A phenylalanine in the first helix of the target, a SnoaL-like domain-containing protein from Pseudomonadota, lay at the centre of the site covered by a 66-residue minibinder. All structures and effects described here came from computation rather than experiment.

Target sequence: MLSRAFAEEFANDWLSAWNDRDIDRILSHYADDVVFHSPRIALVMENDATTVRGKKALQAYWTEALSRARSLFFAIDNVLVGSDAVTILYTNHREEKVAETFIFNEDGEVSLSIAAYGPA

Starting binder: GARKFDPVESIAAAYRIARELQEKEGVPRERADQAVKDFYAFRRSGKGSPRPTEEEIRRFQDKAVQ

Here is the predicted structure of the unmutated complex.
Amino acid sequence: MLSRAFAEEFANDWLSAWNDRDIDRILSHYADDVVFHSPRIALVMENDATTVRGKKALQAYWTEALSRARSLFFAIDNVLVGSDAVTILYTNHREEKVAETFIFNEDGEVSLSIAAYGPA
Amino acid sequence: GARKFDPVESIAAAYRIARELQEKEGVPRERADQAVKDFYAFRRSGKGSPRPTEEEIRRFQDKAVQ
């Protein structure tokens, strides 16, 4: 089971970076070969995609997402710690509940992430 | 003003501290977690190297192994 102290510090820095709109800081948590799944990718990119692969593609996706979210703010609700995963529960600026799960490689970088949305 | 250390690299090092203690040394989860807390306190104090070194990582692992 992952360290709660690690998970809480990761979650705090991750959310702070989003709230500062600091894409470089956000991406510094991620592996070059990261895979990211979200139902919102298709909406932001105006296509049918549900997955972004690789740090460069993720940078492009999040740059577009931030350009569309002028009042972005994430408020942490909880940090859940699994055997090999961290799940951050947060509320976004549209008052949607989000569960975002992170899997880490051996170097402590995010290699897989999945965002799931609840009702607003 | 520039930070004395990179929080992201400290977070990644904390992951390694806990994982290696549990997987390689068989240290119980609570003790591995305490090593991470101690490591973060050390990093926040400003006493460590700008980037966590292998020596610093092992220092906190060794204390947890006894």
């Amino acid at each position: 089971m992952l360290s709660r102290a690690f998970a809480e510090e990761f979650a705090n820095d991750w959310l702070s970076a989003w709230n500062d709109r600091d894409i470089d800081r956000i991406l510094s948590h991620y592996a070059d070969d990261v895979v990211f799944h979200s139902p919102r990718i298709a909406l932001v990119m105006e296509n049918d995609a549900t997955t972004v692969r690789g740090k460069k593609a993720l940078q492009a996706y999040w740059t577009e997402a931030l350009s569309r979210a002028r009042s972005l703010f994430f408020a942490i609700d909880n940090v859940l710690v699994g055997s090999d995963a961290v799940t951050i529960l947060y509320t976004n600026h549209r008052e949607e509940k989000v569960a975002e799960t992170f899997i880490f490689n051996e170097d402590g970088e995010v290699s897989l992430s999945i965002a799931a949305y609840g009702p607003a | 003003g520039a930070r004395k250390f990179d929080p992201v690299e400290s977070i990644a090092a904390a992951y390694r501290i806990a994982r290696e203690l549990q997987e390689k040394e068989g240290v119980p989860r609570e003790r591995a977690d305490q090593a991470v807390k101690d490591f973060y306190a050390f990093r926040r104090s400003g006493k460590g190297s700008p980037r966590p070194t292998e020596e610093e990582i092992r220092r906190f692992q060794d204390k947890a192994v006894q």

That residue, target Phe6, was met by Ile11 and Tyr15 from binder helix 1 and by Val36 and Tyr40 from helix 2. Each round edited the reference, meaning the best binder so far, and was judged against it.

Round 1 combined p.Asp33Tyr and p.Lys37Phe in helix 2, and the predicted interaction suffered greatly. Binder Asp33 had hydrogen-bonded to target Ser3 and the backbone of Arg4 and Ala5, while binder Lys37 rested against that alanine. The variant could not be placed reliably, and the two effects could not be separated.

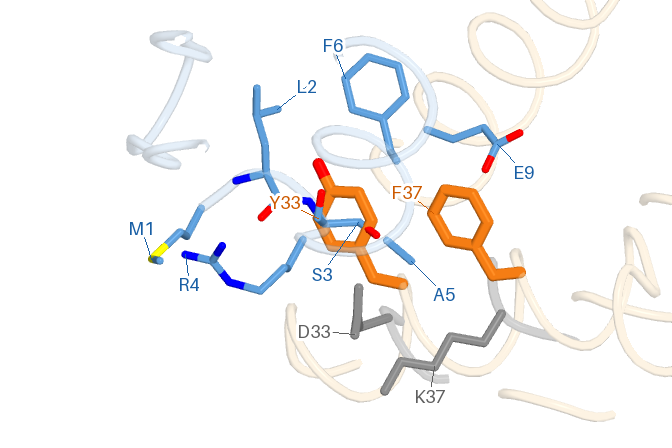
The p.Asp33Tyr and p.Lys37Phe variant laid onto the earlier pose, with old side chains gray, new ones orange and target residues, including Ser3, Arg4 and Ala5, blue. Dashes in these pictures mark polar contacts in a single prediction; the description keeps to bonds found in a majority of the models.

Round 2 assessed p.Tyr15Lys in helix 1; the variant was predicted to bind far less strongly than the reference. The tyrosine had lain against target Leu2, Phe6, Phe104, Glu106 and Gly108. No dependable binding mode emerged with lysine, perhaps because a slim, charged chain replaced a broad ring in a largely hydrophobic patch.

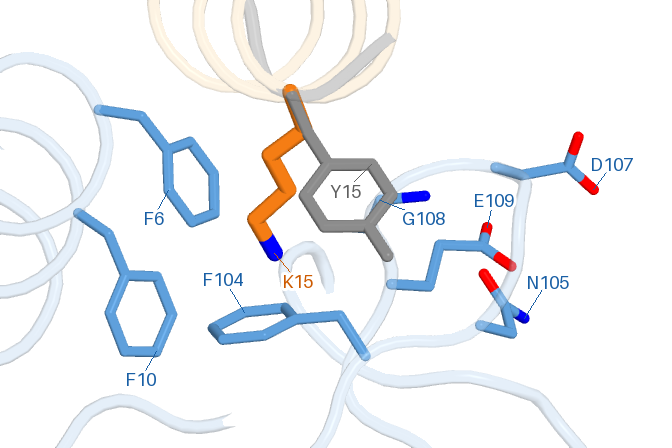
The p.Tyr15Lys variant on the earlier pose, near target Phe6, Phe104 and Gly108.

In round 3, p.Asp33Tyr alone likely disfavored complex formation by a wide margin. The binder's position became uncertain even with Lys37 intact. Backbone NH groups at the start of a helix lack partners within it, so the short carboxylate had probably capped the target's first helix, a role poorly suited to tyrosine.

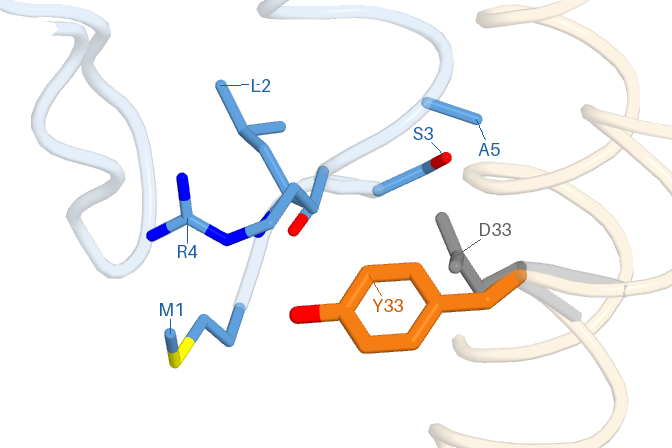
The p.Asp33Tyr variant on the earlier pose, beside target Ser3, Arg4 and Ala5.

Round 4 introduced p.Tyr40Lys in helix 2, and the modelled interaction suffered. The ring had touched target Ala5, Phe6 and Glu9. Lysine could in principle have paired with the glutamate, but no convincing arrangement appeared, suggesting that nonpolar surface mattered more here than complementary charge.

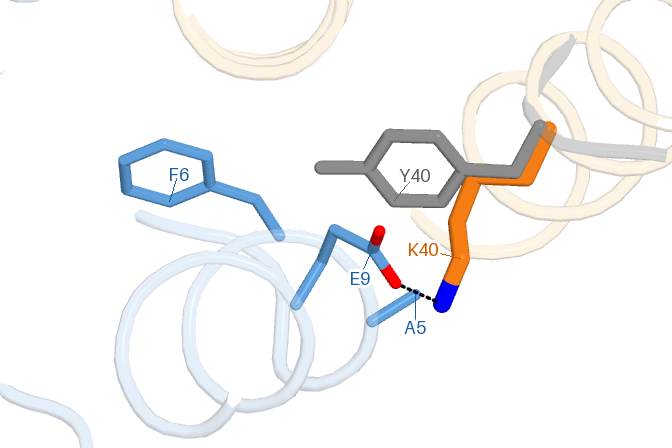
The p.Tyr40Lys edit with target Ala5, Phe6 and Glu9.

The round 5 variant, p.Tyr15Leu, was expected to bind much less strongly than the reference. Leucine kept the position hydrophobic, yet the complex was poorly defined. It presumably lacked the reach and flat face that tyrosine had offered to target Phe6 and Phe104.

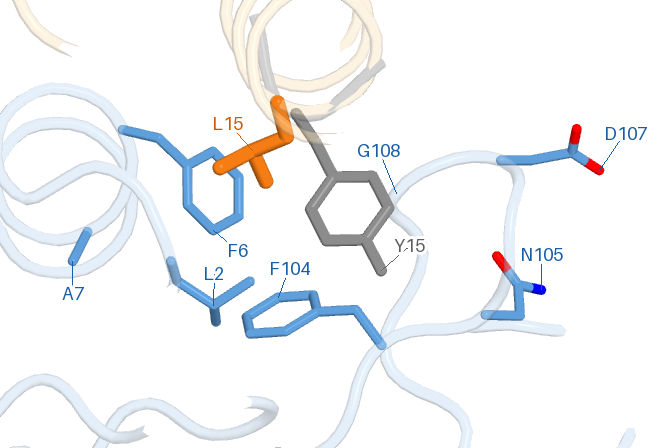
The p.Tyr15Leu variant overlaid on the earlier pose, among target Leu2, Phe6 and Phe104.

In round 6, p.Ala18Gly in helix 1 likely disfavored complex formation. The alanine had only grazed target Ser3, so contacts hardly explained why the variant had no settled placement. Glycine may instead have loosened the helix carrying binder Ile11 and Tyr15.

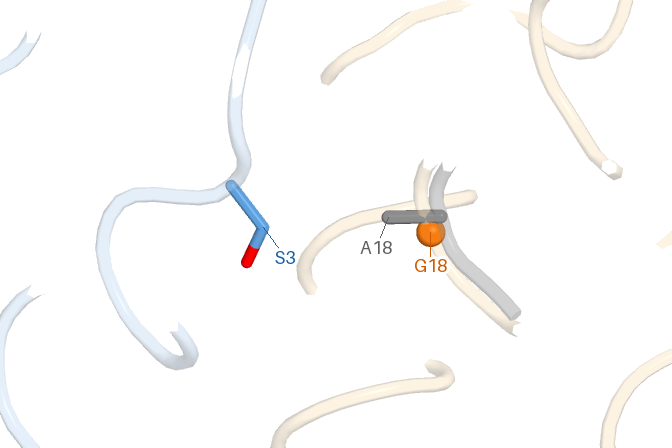
The p.Ala18Gly edit beside target Ser3.

Round 7 paired p.Ile11Arg with p.Tyr40Met, and the computed interaction suffered. Binder Ile11 had nestled against target Phe6, Glu9, Phe10 and Asp13, sharing the first two with binder Tyr40. Neither new side chain could be located with confidence, and either edit might have caused the decline.

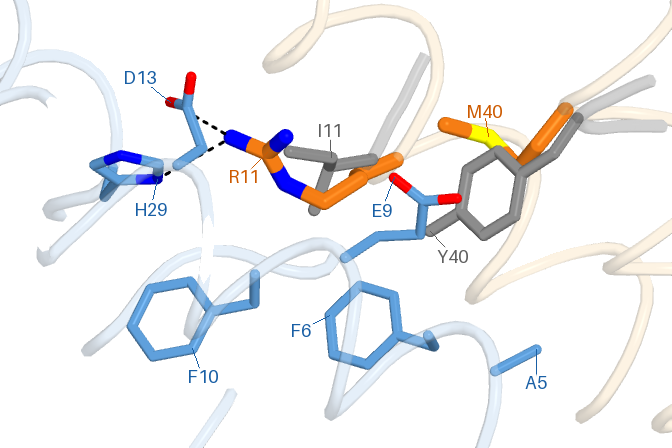
The p.Ile11Arg and p.Tyr40Met edits with target Phe6, Glu9, Phe10 and Asp13.

Round 8 assessed p.Asp33Arg; predicted binding was far weaker than that of the reference. No trustworthy geometry replaced the aspartate's hydrogen bonds. A long, positive donor was plausibly a poor match for the start of the target helix, which carries a partial positive charge and calls for an acceptor.

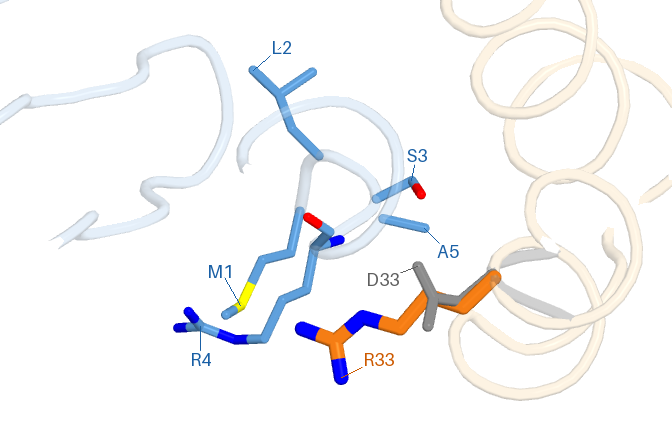
The p.Asp33Arg variant on the earlier pose, next to target Ser3, Arg4 and Ala5.

In round 9, p.Gln34Arg and p.Tyr40Phe, both in helix 2, together likely favored complex formation, and both entered the reference. Position 34 had no lasting target contact before or after. Binder Phe40 kept target Glu9 but no longer met Ala5 or Phe6. Elsewhere, binder Gln22 gained packing against target Met1, and binder Val36 against target Ser3. Dropping the hydroxyl may have eased the fit, or arginine may have complemented the acidic target from a distance; neither edit was tested alone.

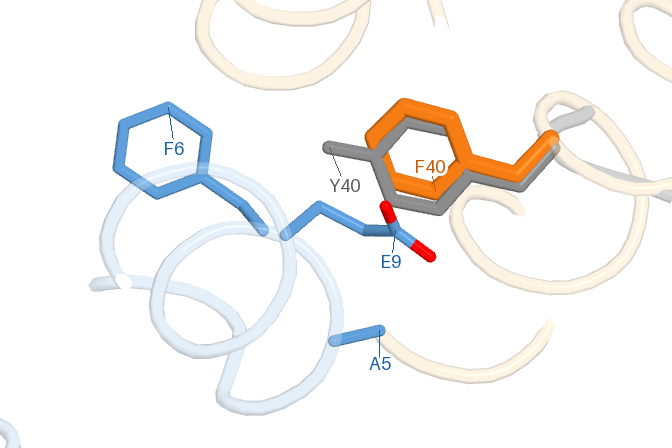
The p.Tyr40Phe edit with target Ala5, Phe6 and Glu9.

With p.Asp33Met in round 10, the predicted interaction suffered severely. The model found no firm seat for the binder. Methionine is flexible and uncharged, so the result suggested that losing the aspartate's hydrogen bonds was costly even without a bulky ring or an opposite charge.

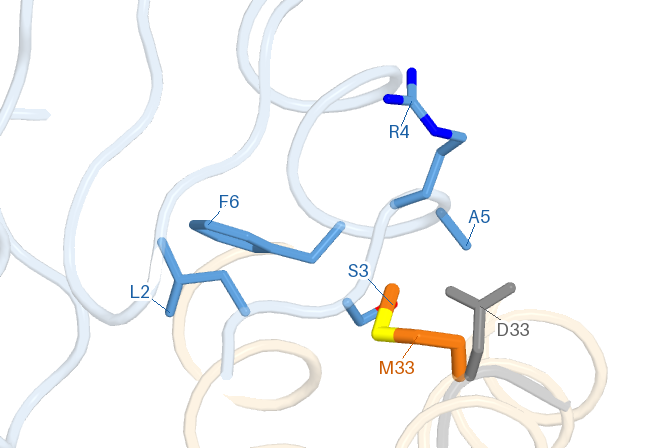
The p.Asp33Met variant laid onto the earlier pose, by target Ser3, Arg4 and Ala5.

Round 11 assessed p.Pro7Ile in helix 1; the variant was predicted to bind more strongly and became the reference. Proline had made no consistent contact, whereas isoleucine leaned on target Asp13. The extra packing that binder Gln22 and Val36 had gained in round 9 disappeared. The benefit could have come from the new contact or from freeing the backbone of proline's constraint.

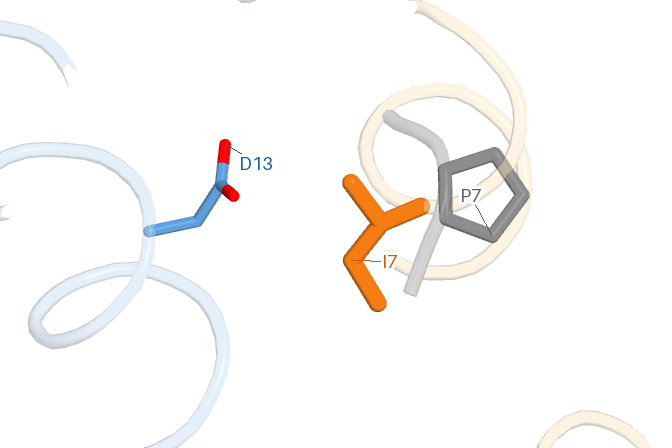
The p.Pro7Ile edit beside target Asp13.

In round 12, p.Arg19Gly in helix 1 likely disfavored complex formation heavily. Arginine had lain against target Glu106, and glycine kept no stable contact. The edit removed both packing and a positive charge beside an acidic loop, and may also have destabilized the helix.

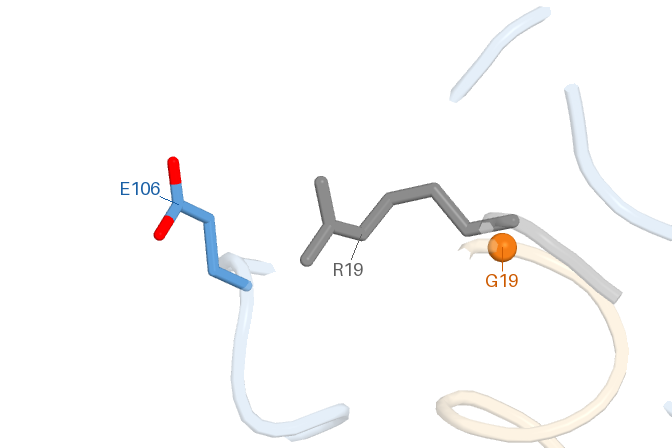
The p.Arg19Gly edit beside target Glu106.

Round 13 brought p.Val8Tyr and p.Tyr15Ala together in helix 1, and the modelled interaction suffered greatly. Binder Val8 had touched target Ser28 and His29, but the variant's contacts could not be established. Removing the ring at position 15 was a plausible cause given rounds 2 and 5, although the larger residue at position 8 may have contributed.

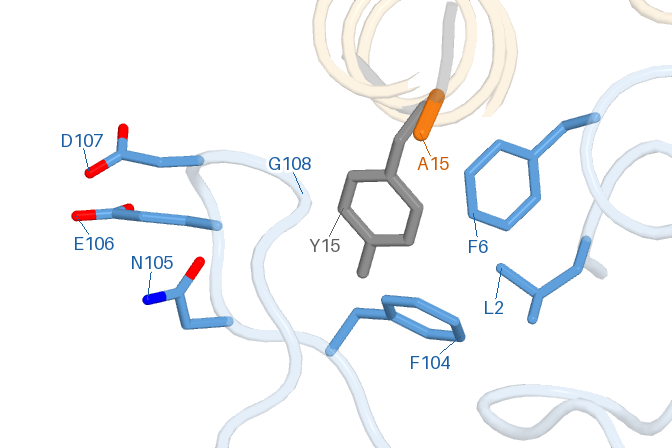
The p.Tyr15Ala edit on the earlier pose, among target Leu2, Phe6 and Phe104.

The round 14 variant, carrying p.Tyr15Lys and p.Asp33Ser, was computed to bind far less strongly than the reference. Its orientation on the target was unresolved. Because the lysine had already been damaging alone, the round did not show whether serine could stand in for aspartate.

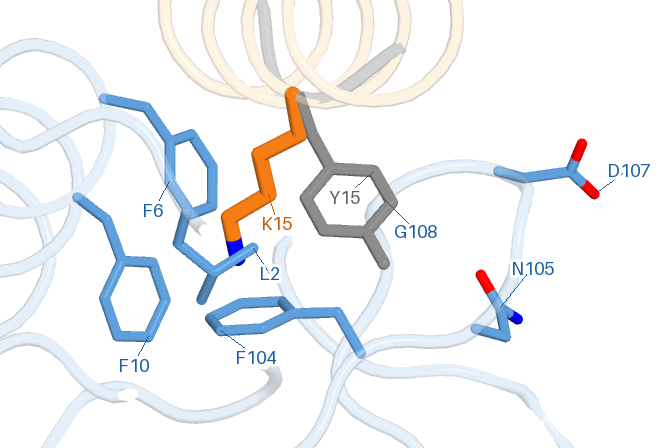
The p.Tyr15Lys edit overlaid on the earlier pose, near target Leu2, Phe6 and Phe104.

In round 15, p.Val36Thr with p.Arg44Met in helix 2 likely disfavored complex formation to a large degree. The valine had covered target Ala5 and Phe6, and the arginine had formed a salt bridge with target Glu9. No reliable complex emerged, which could reflect a hydroxyl on a nonpolar patch, the missing charge pair, or both.

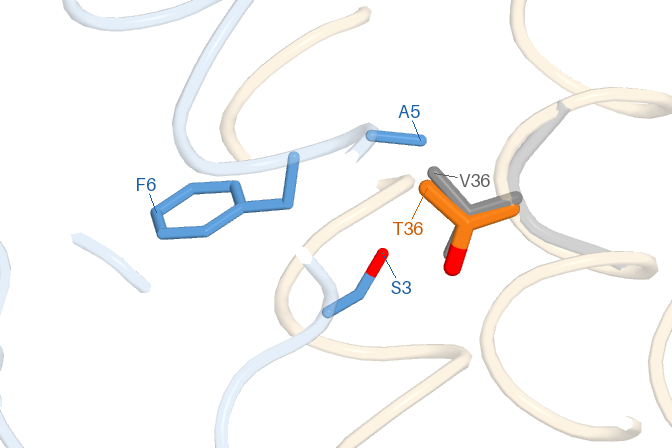
The p.Val36Thr edit on the earlier pose, with target Ser3, Ala5 and Phe6.

Round 16 tried p.Ile11Arg alone, and the predicted interaction suffered badly. The binder lost its well-defined placement. Although target Glu9 and Asp13 were nearby, any attraction to them apparently failed to offset the loss of hydrophobic packing against target Phe6 and Phe10.

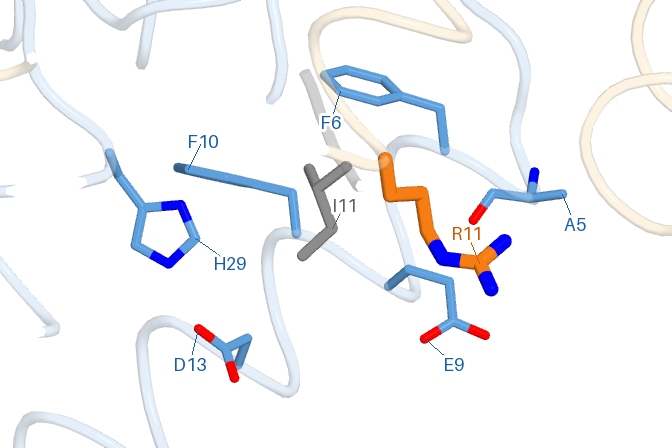
The p.Ile11Arg variant on the earlier pose, facing target Phe6, Glu9, Phe10 and Asp13.

Round 17 assessed p.Arg29Trp in helix 2; expected binding was far weaker than that of the reference. Arginine had rested against target Met1, and the tryptophan variant could not be positioned with any certainty. The rigid ring may have crowded the target's N-terminus, but the old contact did not by itself explain so large an effect.

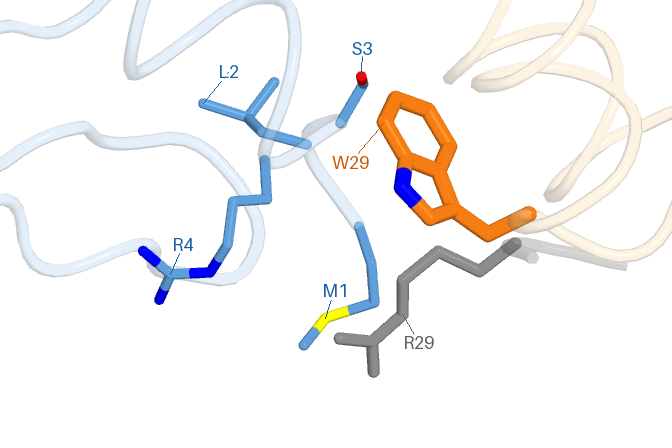
The p.Arg29Trp variant laid onto the earlier pose, near target Met1 and Leu2.

In round 18, p.Phe40Asn likely disfavored complex formation by a wide margin. The ring had lain along target Glu9, whereas asparagine gave no credible bound arrangement. Short, polar and a weak helix former, it probably could not supply the same packing.

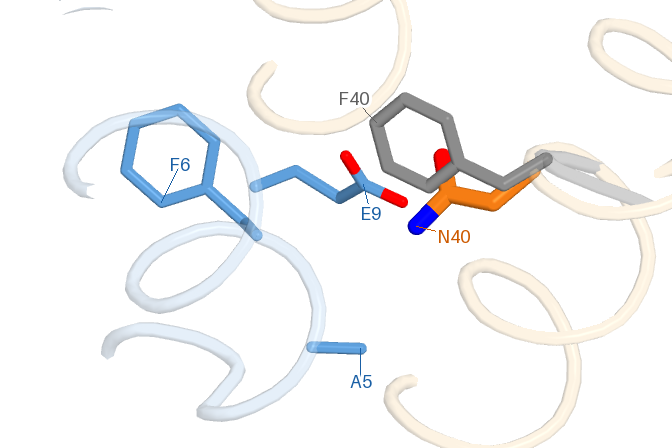
The p.Phe40Asn edit with target Ala5, Phe6 and Glu9.

Round 19 introduced p.Phe40Met; the predicted interaction benefited, and the edit was kept. Methionine retained the contact with target Glu9, while binder Ile7 lost touch with target Asp13. These contacts did not explain the gain, though a flexible nonpolar chain may have fitted the glutamate's aliphatic stem better than a ring.

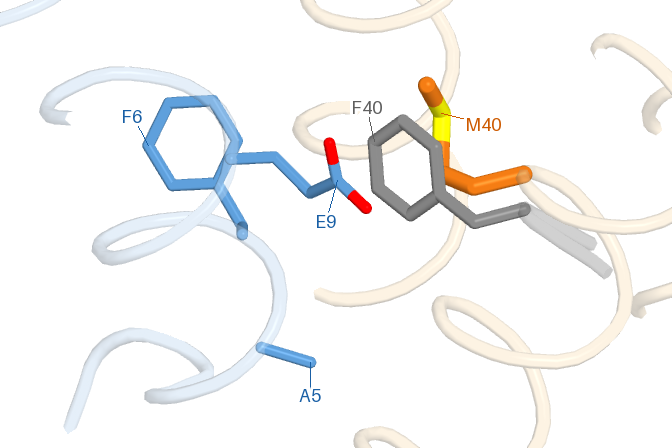
The p.Phe40Met edit with target Ala5, Phe6 and Glu9.

The best design overall carried p.Pro7Ile, p.Gln34Arg and p.Tyr40Met relative to the start. It ranked far above the starting binder, and its interface was predicted with confidence.

Final binder: GARKFDIVESIAAAYRIARELQEKEGVPRERADRAVKDFMAFRRSGKGSPRPTEEEIRRFQDKAVQ

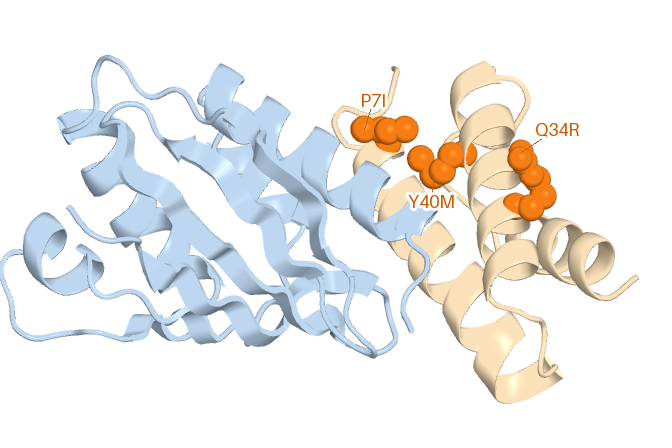
The whole final complex, with the target pale blue, the binder pale orange and the side chains that differ from the start as orange spheres.

The predictions favored a binder that covered target Phe6 and its neighbors with aromatic Tyr15 and hydrophobic Ile11, and that offered Asp33 as a short acceptor to the start of the target's first helix. They also favored keeping binder Arg19 by target Glu106, binder Arg29 by target Met1, and alanine over glycine at position 18. Binder position 40 did best with a nonpolar side chain against target Glu9, methionine above all, and isoleucine was preferred to proline at position 7.

Binder Val8, Val36, Lys37 and Arg44 stayed in the interface but were edited only in pairs, so their individual worth remained open, as did that of Arg34. In the final model, binder Phe5 also met target Asp24, Arg25 and Ser28, while binder Ala12 and Arg16 met target Gly108 and Asp107, respectively; none of these was varied. The predictions argued against losing the ring at binder position 15 or the carboxylate at 33, and against arginine at 11, tryptophan at 29, lysine or asparagine at 40, and glycine at 18 or 19.